Point mutations in a nanobody against a gammaproteobacterial periplasmic protein

The target is a periplasmic protein from Gammaproteobacteria, possibly just one domain of it: MNQSILFPELEQWQAPSSTITFPAMVNGFQVTCAIRQADLQVLAARVGAEEGHQAPLTLFQALRWQLEEYAEREIIDDAYDDQGWVWISACER

The starting nanobody (VHH), numbered sequentially along the chain: QVQLQESGGGLVQPGGSLRLSCAASGTISGLPLLGWYRQAPGKERELVASISNRGKTKYAESVEGRFTISRDNVKNTLYLQMNSLKPEDTAMYYCRDIIGGSWGQGTQVTVSS

Predicted starting complex, target first:
Amino acid sequence: MNQSILFPELEQWQAPSSTITFPAMVNGFQVTCAIRQADLQVLAARVGAEEGHQAPLTLFQALRWQLEEYAEREIIDDAYDDQGWVWISACER
Amino acid sequence: QVQLQESGGGLVQPGGSLRLSCAASGTISGLPLLGWYRQAPGKERELVASISNRGKTKYAESVEGRFTISRDNVKNTLYLQMNSLKPEDTAMYYCRDIIGGSWGQGTQVTVSS
């Protein structure tokens, strides 16, 4: 295994794009992971975590382990976009 | 932060070939994503090709089938083999540690008859 993947708890809300960004450390290098608010809400509904009104960061924190596992799988699959970001999407195909 | 230096650019006729090299100041083994970008006069810098740590490659549609990216982790060098060059490939070419954000200085490729 030649990859080390760690997730510091440094998530940020990006209001202009309605996204949360959070870092992954891949072999010591910081990779940006991202999820759109709409996808976060869909994933939260799937696990019953959408009770009441919650701020996006609060909802992210409630789902942290699932989101980090998702991001880890995308990193293992080398699923980087053109700027080197890794996206979490609720649209499974 | 890895320092990067490109070489291999030049003037070439349409249909010709060039091989660009990007020498790194340190090890590139384990770097998650390396790539080549280009910028033609008056245009934005665009990704041409990328290669992951595990060798997964991606190419811009305009160069697929003609360009080949590779990395040599022993020599700490990134390559771009450019075949069947066209005038629209004329640009300054930069290598990049995409995740770390480091850019090379650039090497000019000019395709002109």

Every structure and binding effect described here is a computational prediction, not a measurement.

The first design puts Lys56Arg into the binder's CDR2, and the modeled complex is destabilized. Both side chains are positive, with arginine spreading its charge over a larger, flatter group. Neither version settles into a reliable position on the target, so there are no contacts to explain the difference. The starting sequence remains the template, meaning the best design so far and the one that receives the next mutation.

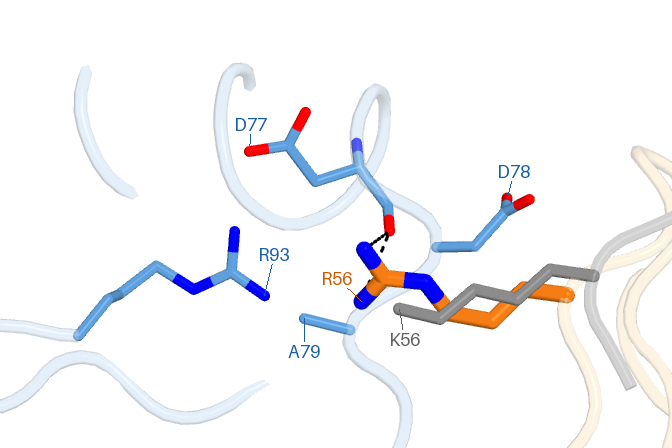
Lys56Arg near target Asp77, Asp78, Ala79 and Arg93, with the old side chain in gray, the new one in orange and target residues in blue. Here and below, any dashes link polar atoms that lie close in one sampled model; a bond that most other predictions lack is treated as absent in the text.

For Lys58Tyr, also in CDR2, the predicted change in binding is a decrease. A flexible, positive side chain gives way to a neutral aromatic ring. Losing that charge could matter against an acidic target, but the placement is uncertain both before and after, so this is only a guess. Lys58 stays.

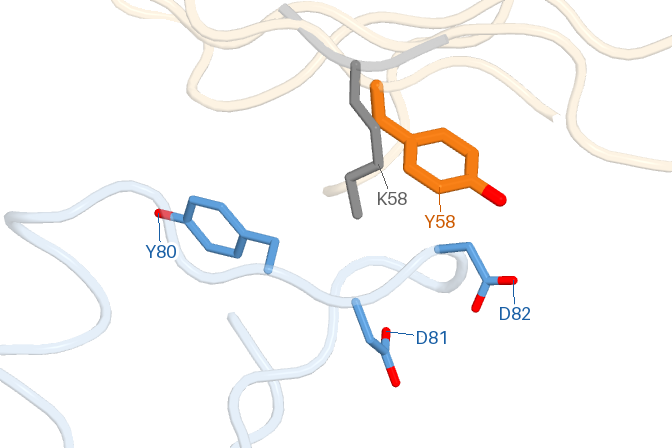
Lys58Tyr beside target Tyr80, Asp81 and Asp82.

With Ile99Val in CDR3, predicted binding is about steady. Valine keeps isoleucine's branching next to the backbone and is one carbon smaller. The nanobody still has no dependable pose, so the tie says little about what this position needs, and the template keeps Ile99.

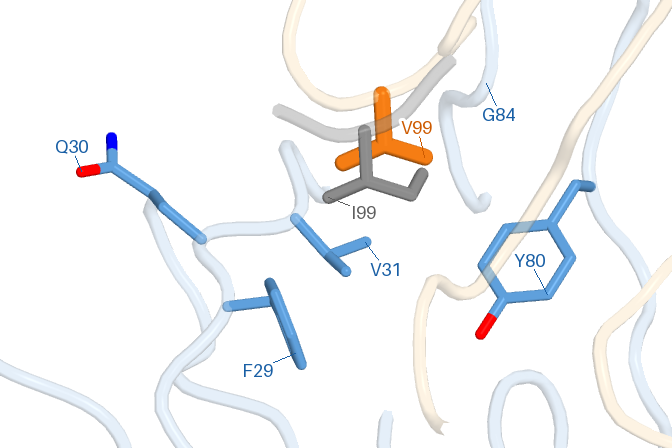
Ile99Val with target Phe29, Gln30, Val31, Tyr80 and Gly84.

When you put Pro32Arg into CDR1, predicted affinity falls. This replaces a compact ring that restrains the loop with a long, charged side chain. Either difference could be responsible, and neither model is certain enough to tell you which. The mutation is dropped.

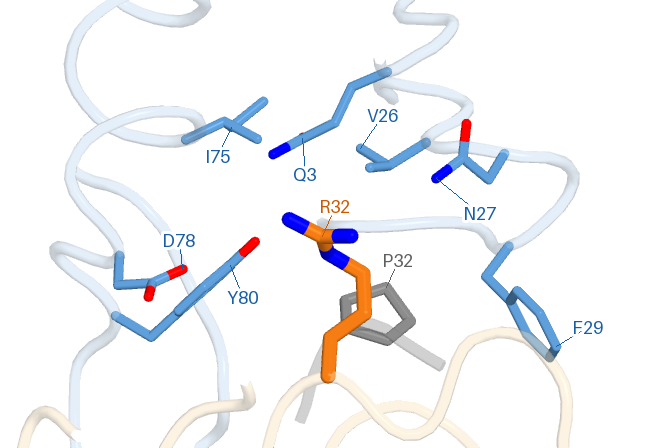
Pro32Arg among target Gln3, Val26, Asn27, Phe29, Ile75, Asp78 and Tyr80.

When Ser52Gly is modeled in CDR2, the complex is strongly stabilized. The nanobody now takes up a well-defined position, with Gly52 just grazing target Asp78. So faint a contact can hardly account for the gain. More likely, removing the side chain lets the loop approach Asp78, or permits a backbone shape that serine disfavors. This design becomes the template.

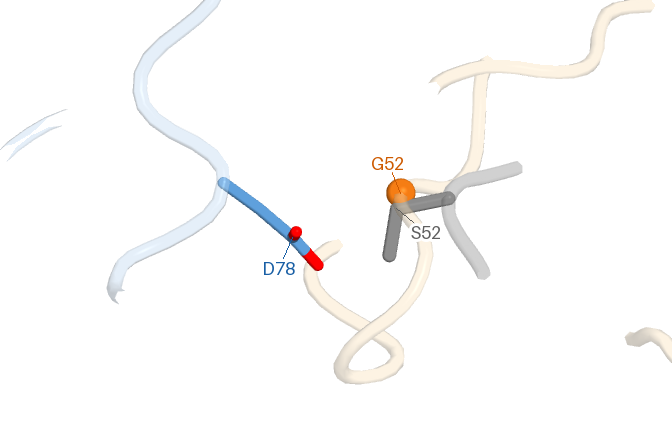
Ser52Gly next to target Asp78.

The predicted effect of Ile98Tyr in CDR3 is a large decrease in binding. In the template, Ile98 only brushes target Asp82, Gln83 and Gly84, yet with tyrosine there the pose becomes unreliable. The bigger ring may not fit against that stretch, or it may reshape CDR3. Light contact does not necessarily mean there is room to spare, and Ile98 is retained.

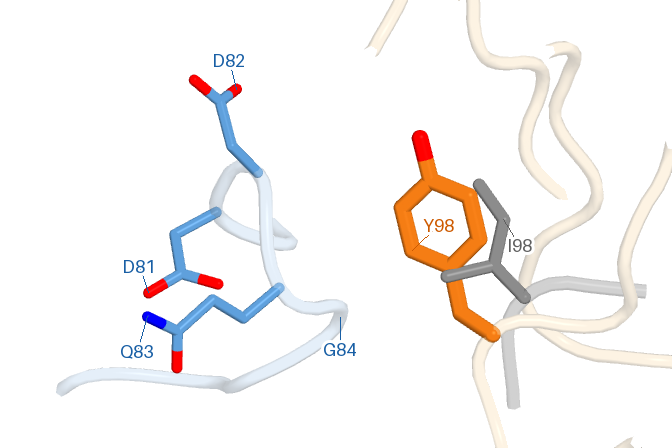
Ile98Tyr facing target Asp81, Asp82, Gln83 and Gly84.

For Gly52Ile, predicted binding is much lower. The glycine's slight contact with target Asp78 gives way to a model with no trustworthy placement. Isoleucine is bulky, hydrophobic and restrictive for the backbone, so the result fits the idea that CDR2 needs clearance or flexibility here, as the comparison with serine suggested. Gly52 stays.

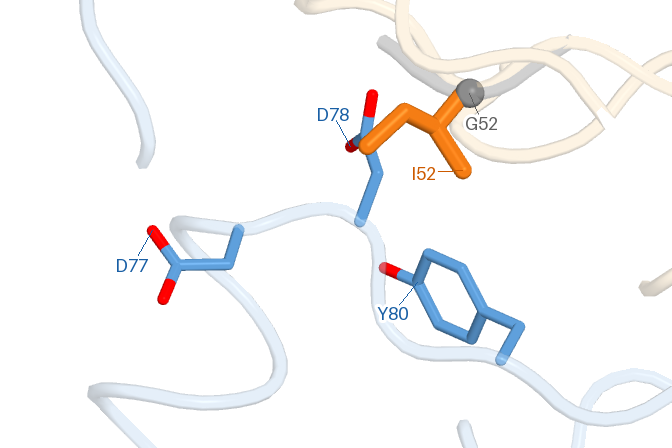
Gly52Ile laid onto the template's pose, near target Asp77, Asp78 and Tyr80.

Put Ile99Leu into the binder and predicted affinity falls sharply. Ile99 rests against target Val31 and Gly84, whereas the leucine version has no convincing pose. The two residues are isomers, so shape is the likely issue: leucine branches one carbon farther from the backbone. The earlier tie with valine is compatible with a preference for branching close in, though it came from uncertain models. The template is unchanged.

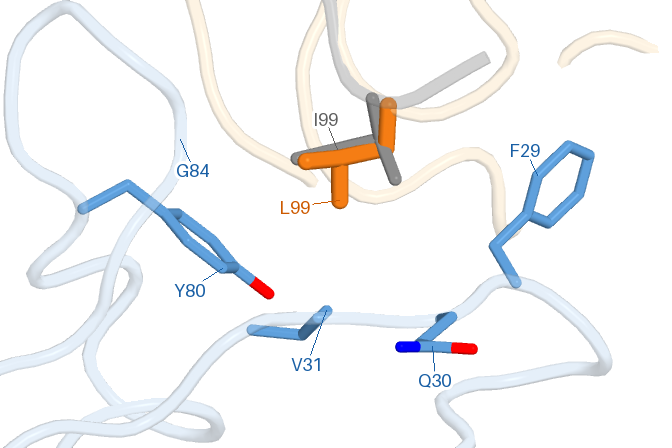
Ile99Leu with target Phe29, Gln30, Val31, Tyr80 and Gly84.

Modeling Leu33Phe in CDR1 gives a greatly destabilized complex. Leu33 packs against target Tyr80, and phenylalanine keeps that contact while also reaching target Gly84. The contacts alone do not explain the loss. The rigid ring might strain the surrounding packing, and it is a useful reminder that touching more of the target need not help. Leu33 is kept.

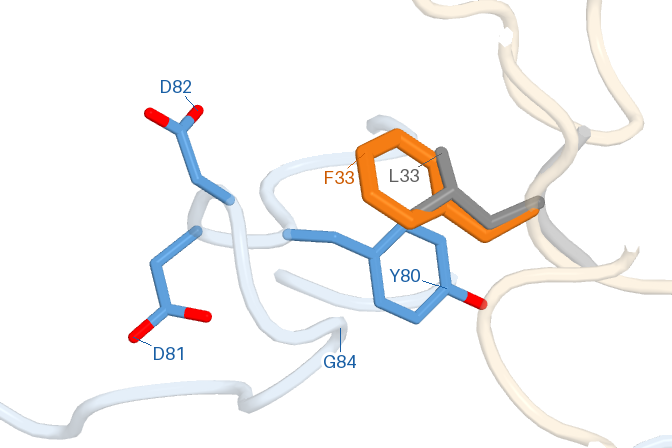
Leu33Phe beside target Tyr80, Asp81, Asp82 and Gly84.

For Asn53Gln in CDR2, the computed change in binding is an increase. Asn53 hydrogen-bonds to target Asp78 through its backbone. Gln53 preserves that bond and adds hydrogen bonds to target Gln3 and Asn27. The amide is the same, but an extra methylene apparently carries it far enough to meet those polar partners. The template now has both Ser52Gly and Asn53Gln.

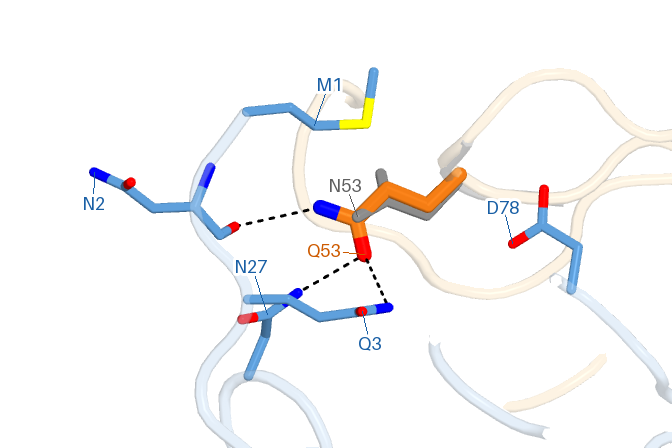
Asn53Gln among target Met1, Asn2, Gln3, Asn27 and Asp78.

With Thr27Ala in the binder's CDR1, predicted binding is essentially level. Neither threonine nor alanine makes a persistent contact with the target, which probably explains why losing the hydroxyl and a methyl group matters so little. With nothing gained, Thr27 stays.

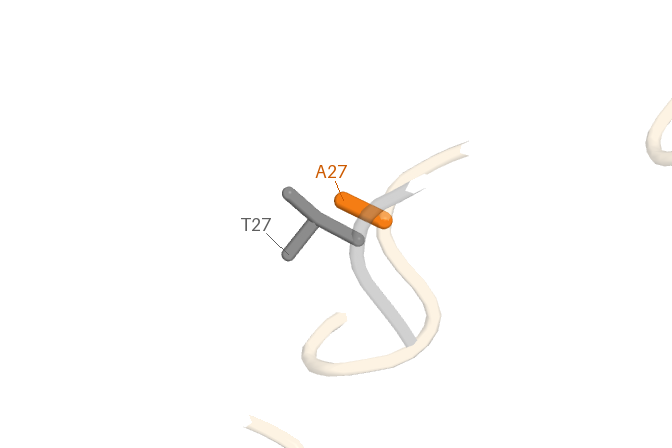
Thr27Ala, with no target residue close enough to be drawn.

When you put Lys56Arg into the current template, predicted affinity holds about where it was. Lys56 packs against target Asp78 and hydrogen-bonds to it through its own backbone. Arginine does both, and adds a hydrogen bond to the backbone of target Asp77 and packing against Ala79, without a net benefit. The shared grip on Asp78 may be what counts. This same mutation fared worse in the poorly placed starting sequence, so a verdict can depend on the background. The template keeps lysine.

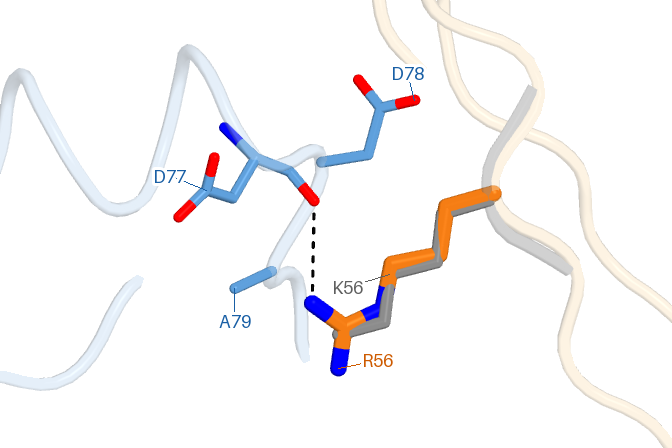
Lys56Arg alongside target Asp77, Asp78 and Ala79.

When Gly100Tyr is modeled in CDR3, the complex is heavily destabilized. Gly100 has no lasting contact with the target, while tyrosine packs against target Phe29 and Gln30 and hydrogen-bonds to the Gln30 backbone. Meanwhile, the binder's neighboring Ile99 loses its packing against target Val31. The ring seems to win its contacts by displacing a more valuable one, although losing glycine's flexibility could also contribute. The mutation is left out.

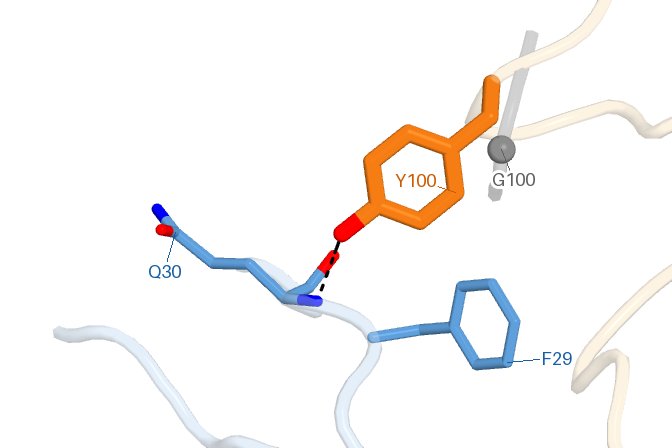
Gly100Tyr next to target Phe29 and Gln30.

The predicted change in binding for Arg54Asn, in CDR2, is an increase. Arg54 hydrogen-bonds to the backbone of target Ile76, uses its own backbone to bond to Asp78, and packs against both. Asn54 gives up the packing on Ile76, keeps the rest and gains a hydrogen bond to target Gln3. A short amide plausibly fits this polar junction with less loss of side-chain freedom, and the arginine had no salt bridge to lose despite the nearby aspartate. Arg54Asn joins the template.

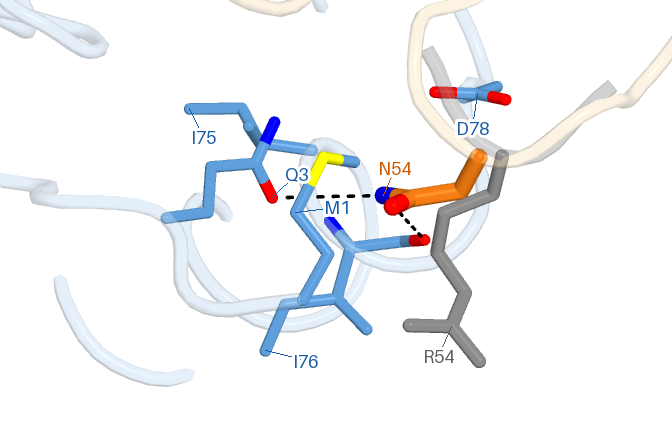
Arg54Asn among target Met1, Gln3, Ile75, Ile76 and Asp78.

For Gly52Pro, computed binding is far lower. Where glycine lightly meets target Asp78, proline leaves the nanobody without a credible pose. Its ring adds bulk, locks the backbone and removes the amide hydrogen, any of which could upset the CDR2 residues that bond to Asp78. The template keeps glycine.

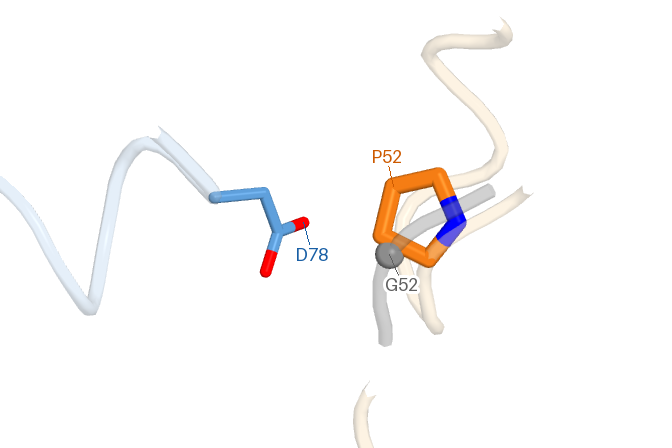
Gly52Pro next to target Asp78.

If you put Gly30Gln into the binder's CDR1, predicted affinity holds roughly constant. Both residues hydrogen-bond to target Asn27 through their backbone, and the glutamine side chain adds no contact. The interaction here seems to need only the main chain, so this glycine can be replaced at little cost. There is no gain either, and Gly30 stays.

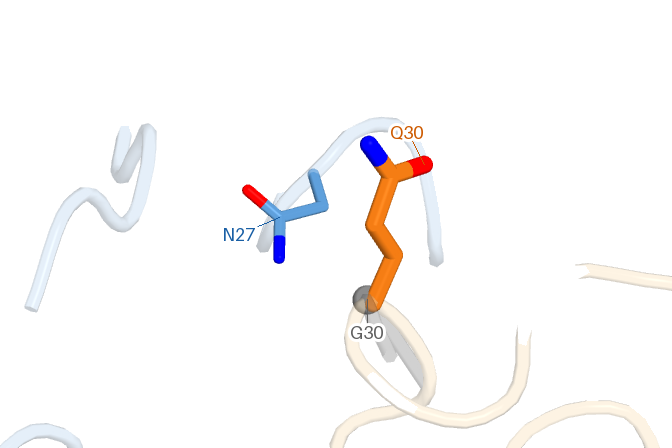
Gly30Gln next to target Asn27.

When Gly52Arg is modeled, the complex is severely destabilized. A positive side chain might look like a good partner for target Asp78, which glycine only skims, but the pose is no longer reliable. Serine, isoleucine, proline and arginine differ widely in chemistry and all fare much worse than glycine, which points to space or backbone freedom as the requirement. The mutation is not carried forward.

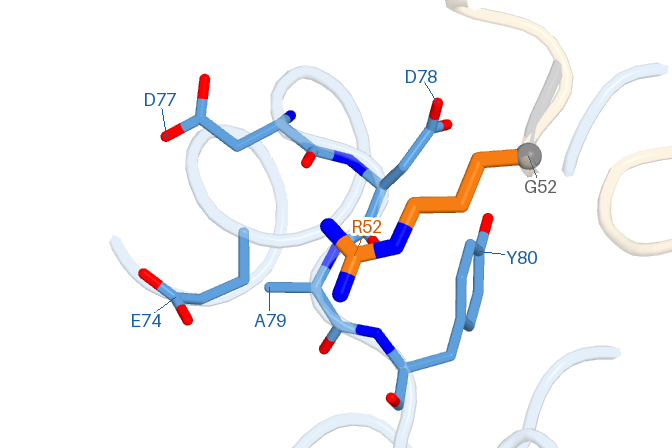
Gly52Arg laid onto the template's pose, near target Glu74, Asp77, Asp78, Ala79 and Tyr80.

The best design overall carries Ser52Gly, Asn53Gln and Arg54Asn, has a confidently modeled interface and is predicted to bind far better than the start: QVQLQESGGGLVQPGGSLRLSCAASGTISGLPLLGWYRQAPGKERELVASIGQNGKTKYAESVEGRFTISRDNVKNTLYLQMNSLKPEDTAMYYCRDIIGGSWGQGTQVTVSS

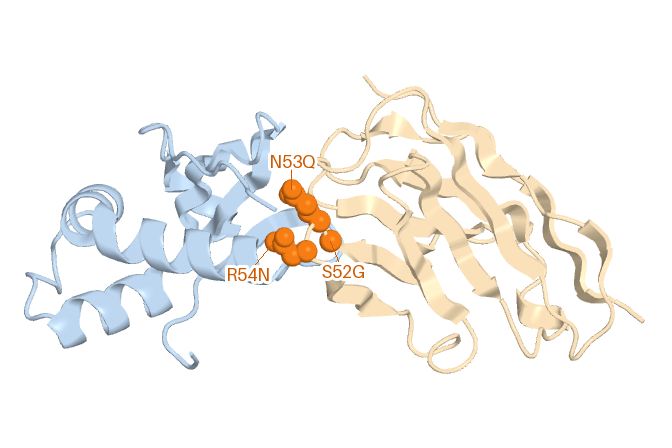
The final complex, with the target in pale blue, the binder in pale orange and the side chains that differ from the start as orange spheres.

What the predictions favor against this target is a CDR2 fitted closely around target Asp78, with the backbones of binder residues 53 through 56 hydrogen-bonding to it. That goes with glycine at 52 and neutral amides of suitable length after it: Gln53 reaches target Gln3 and Asn27, and Asn54 reaches Gln3 and the Ile76 backbone. Lysine and arginine serve about equally at 56. Lys58 supplies a useful-looking positive charge, forming a salt bridge with target Asp82 and a hydrogen bond to the Tyr80 backbone.

The rest of the modeled interface relies mainly on modest hydrophobic side chains. Binder Leu31 lies on target Phe29, Pro32 on Val26 and Phe29, Leu33 on Tyr80, and Ile99 on Val31 and Gly84, while framework Leu47 rests against Asp82. Binder position 30 bonds to target Asn27 through its backbone and tolerates glutamine, and binder position 27 tolerates alanine.

The predictions argue against replacing Gly52, against the aromatic rings tried at binder positions 33, 98 and 100, and against leucine at 99. On weaker evidence, they also disfavor arginine at 32 and tyrosine at 58. They favor keeping the hydrophobic packing as it is and tuning the reach of the polar side chains in CDR2.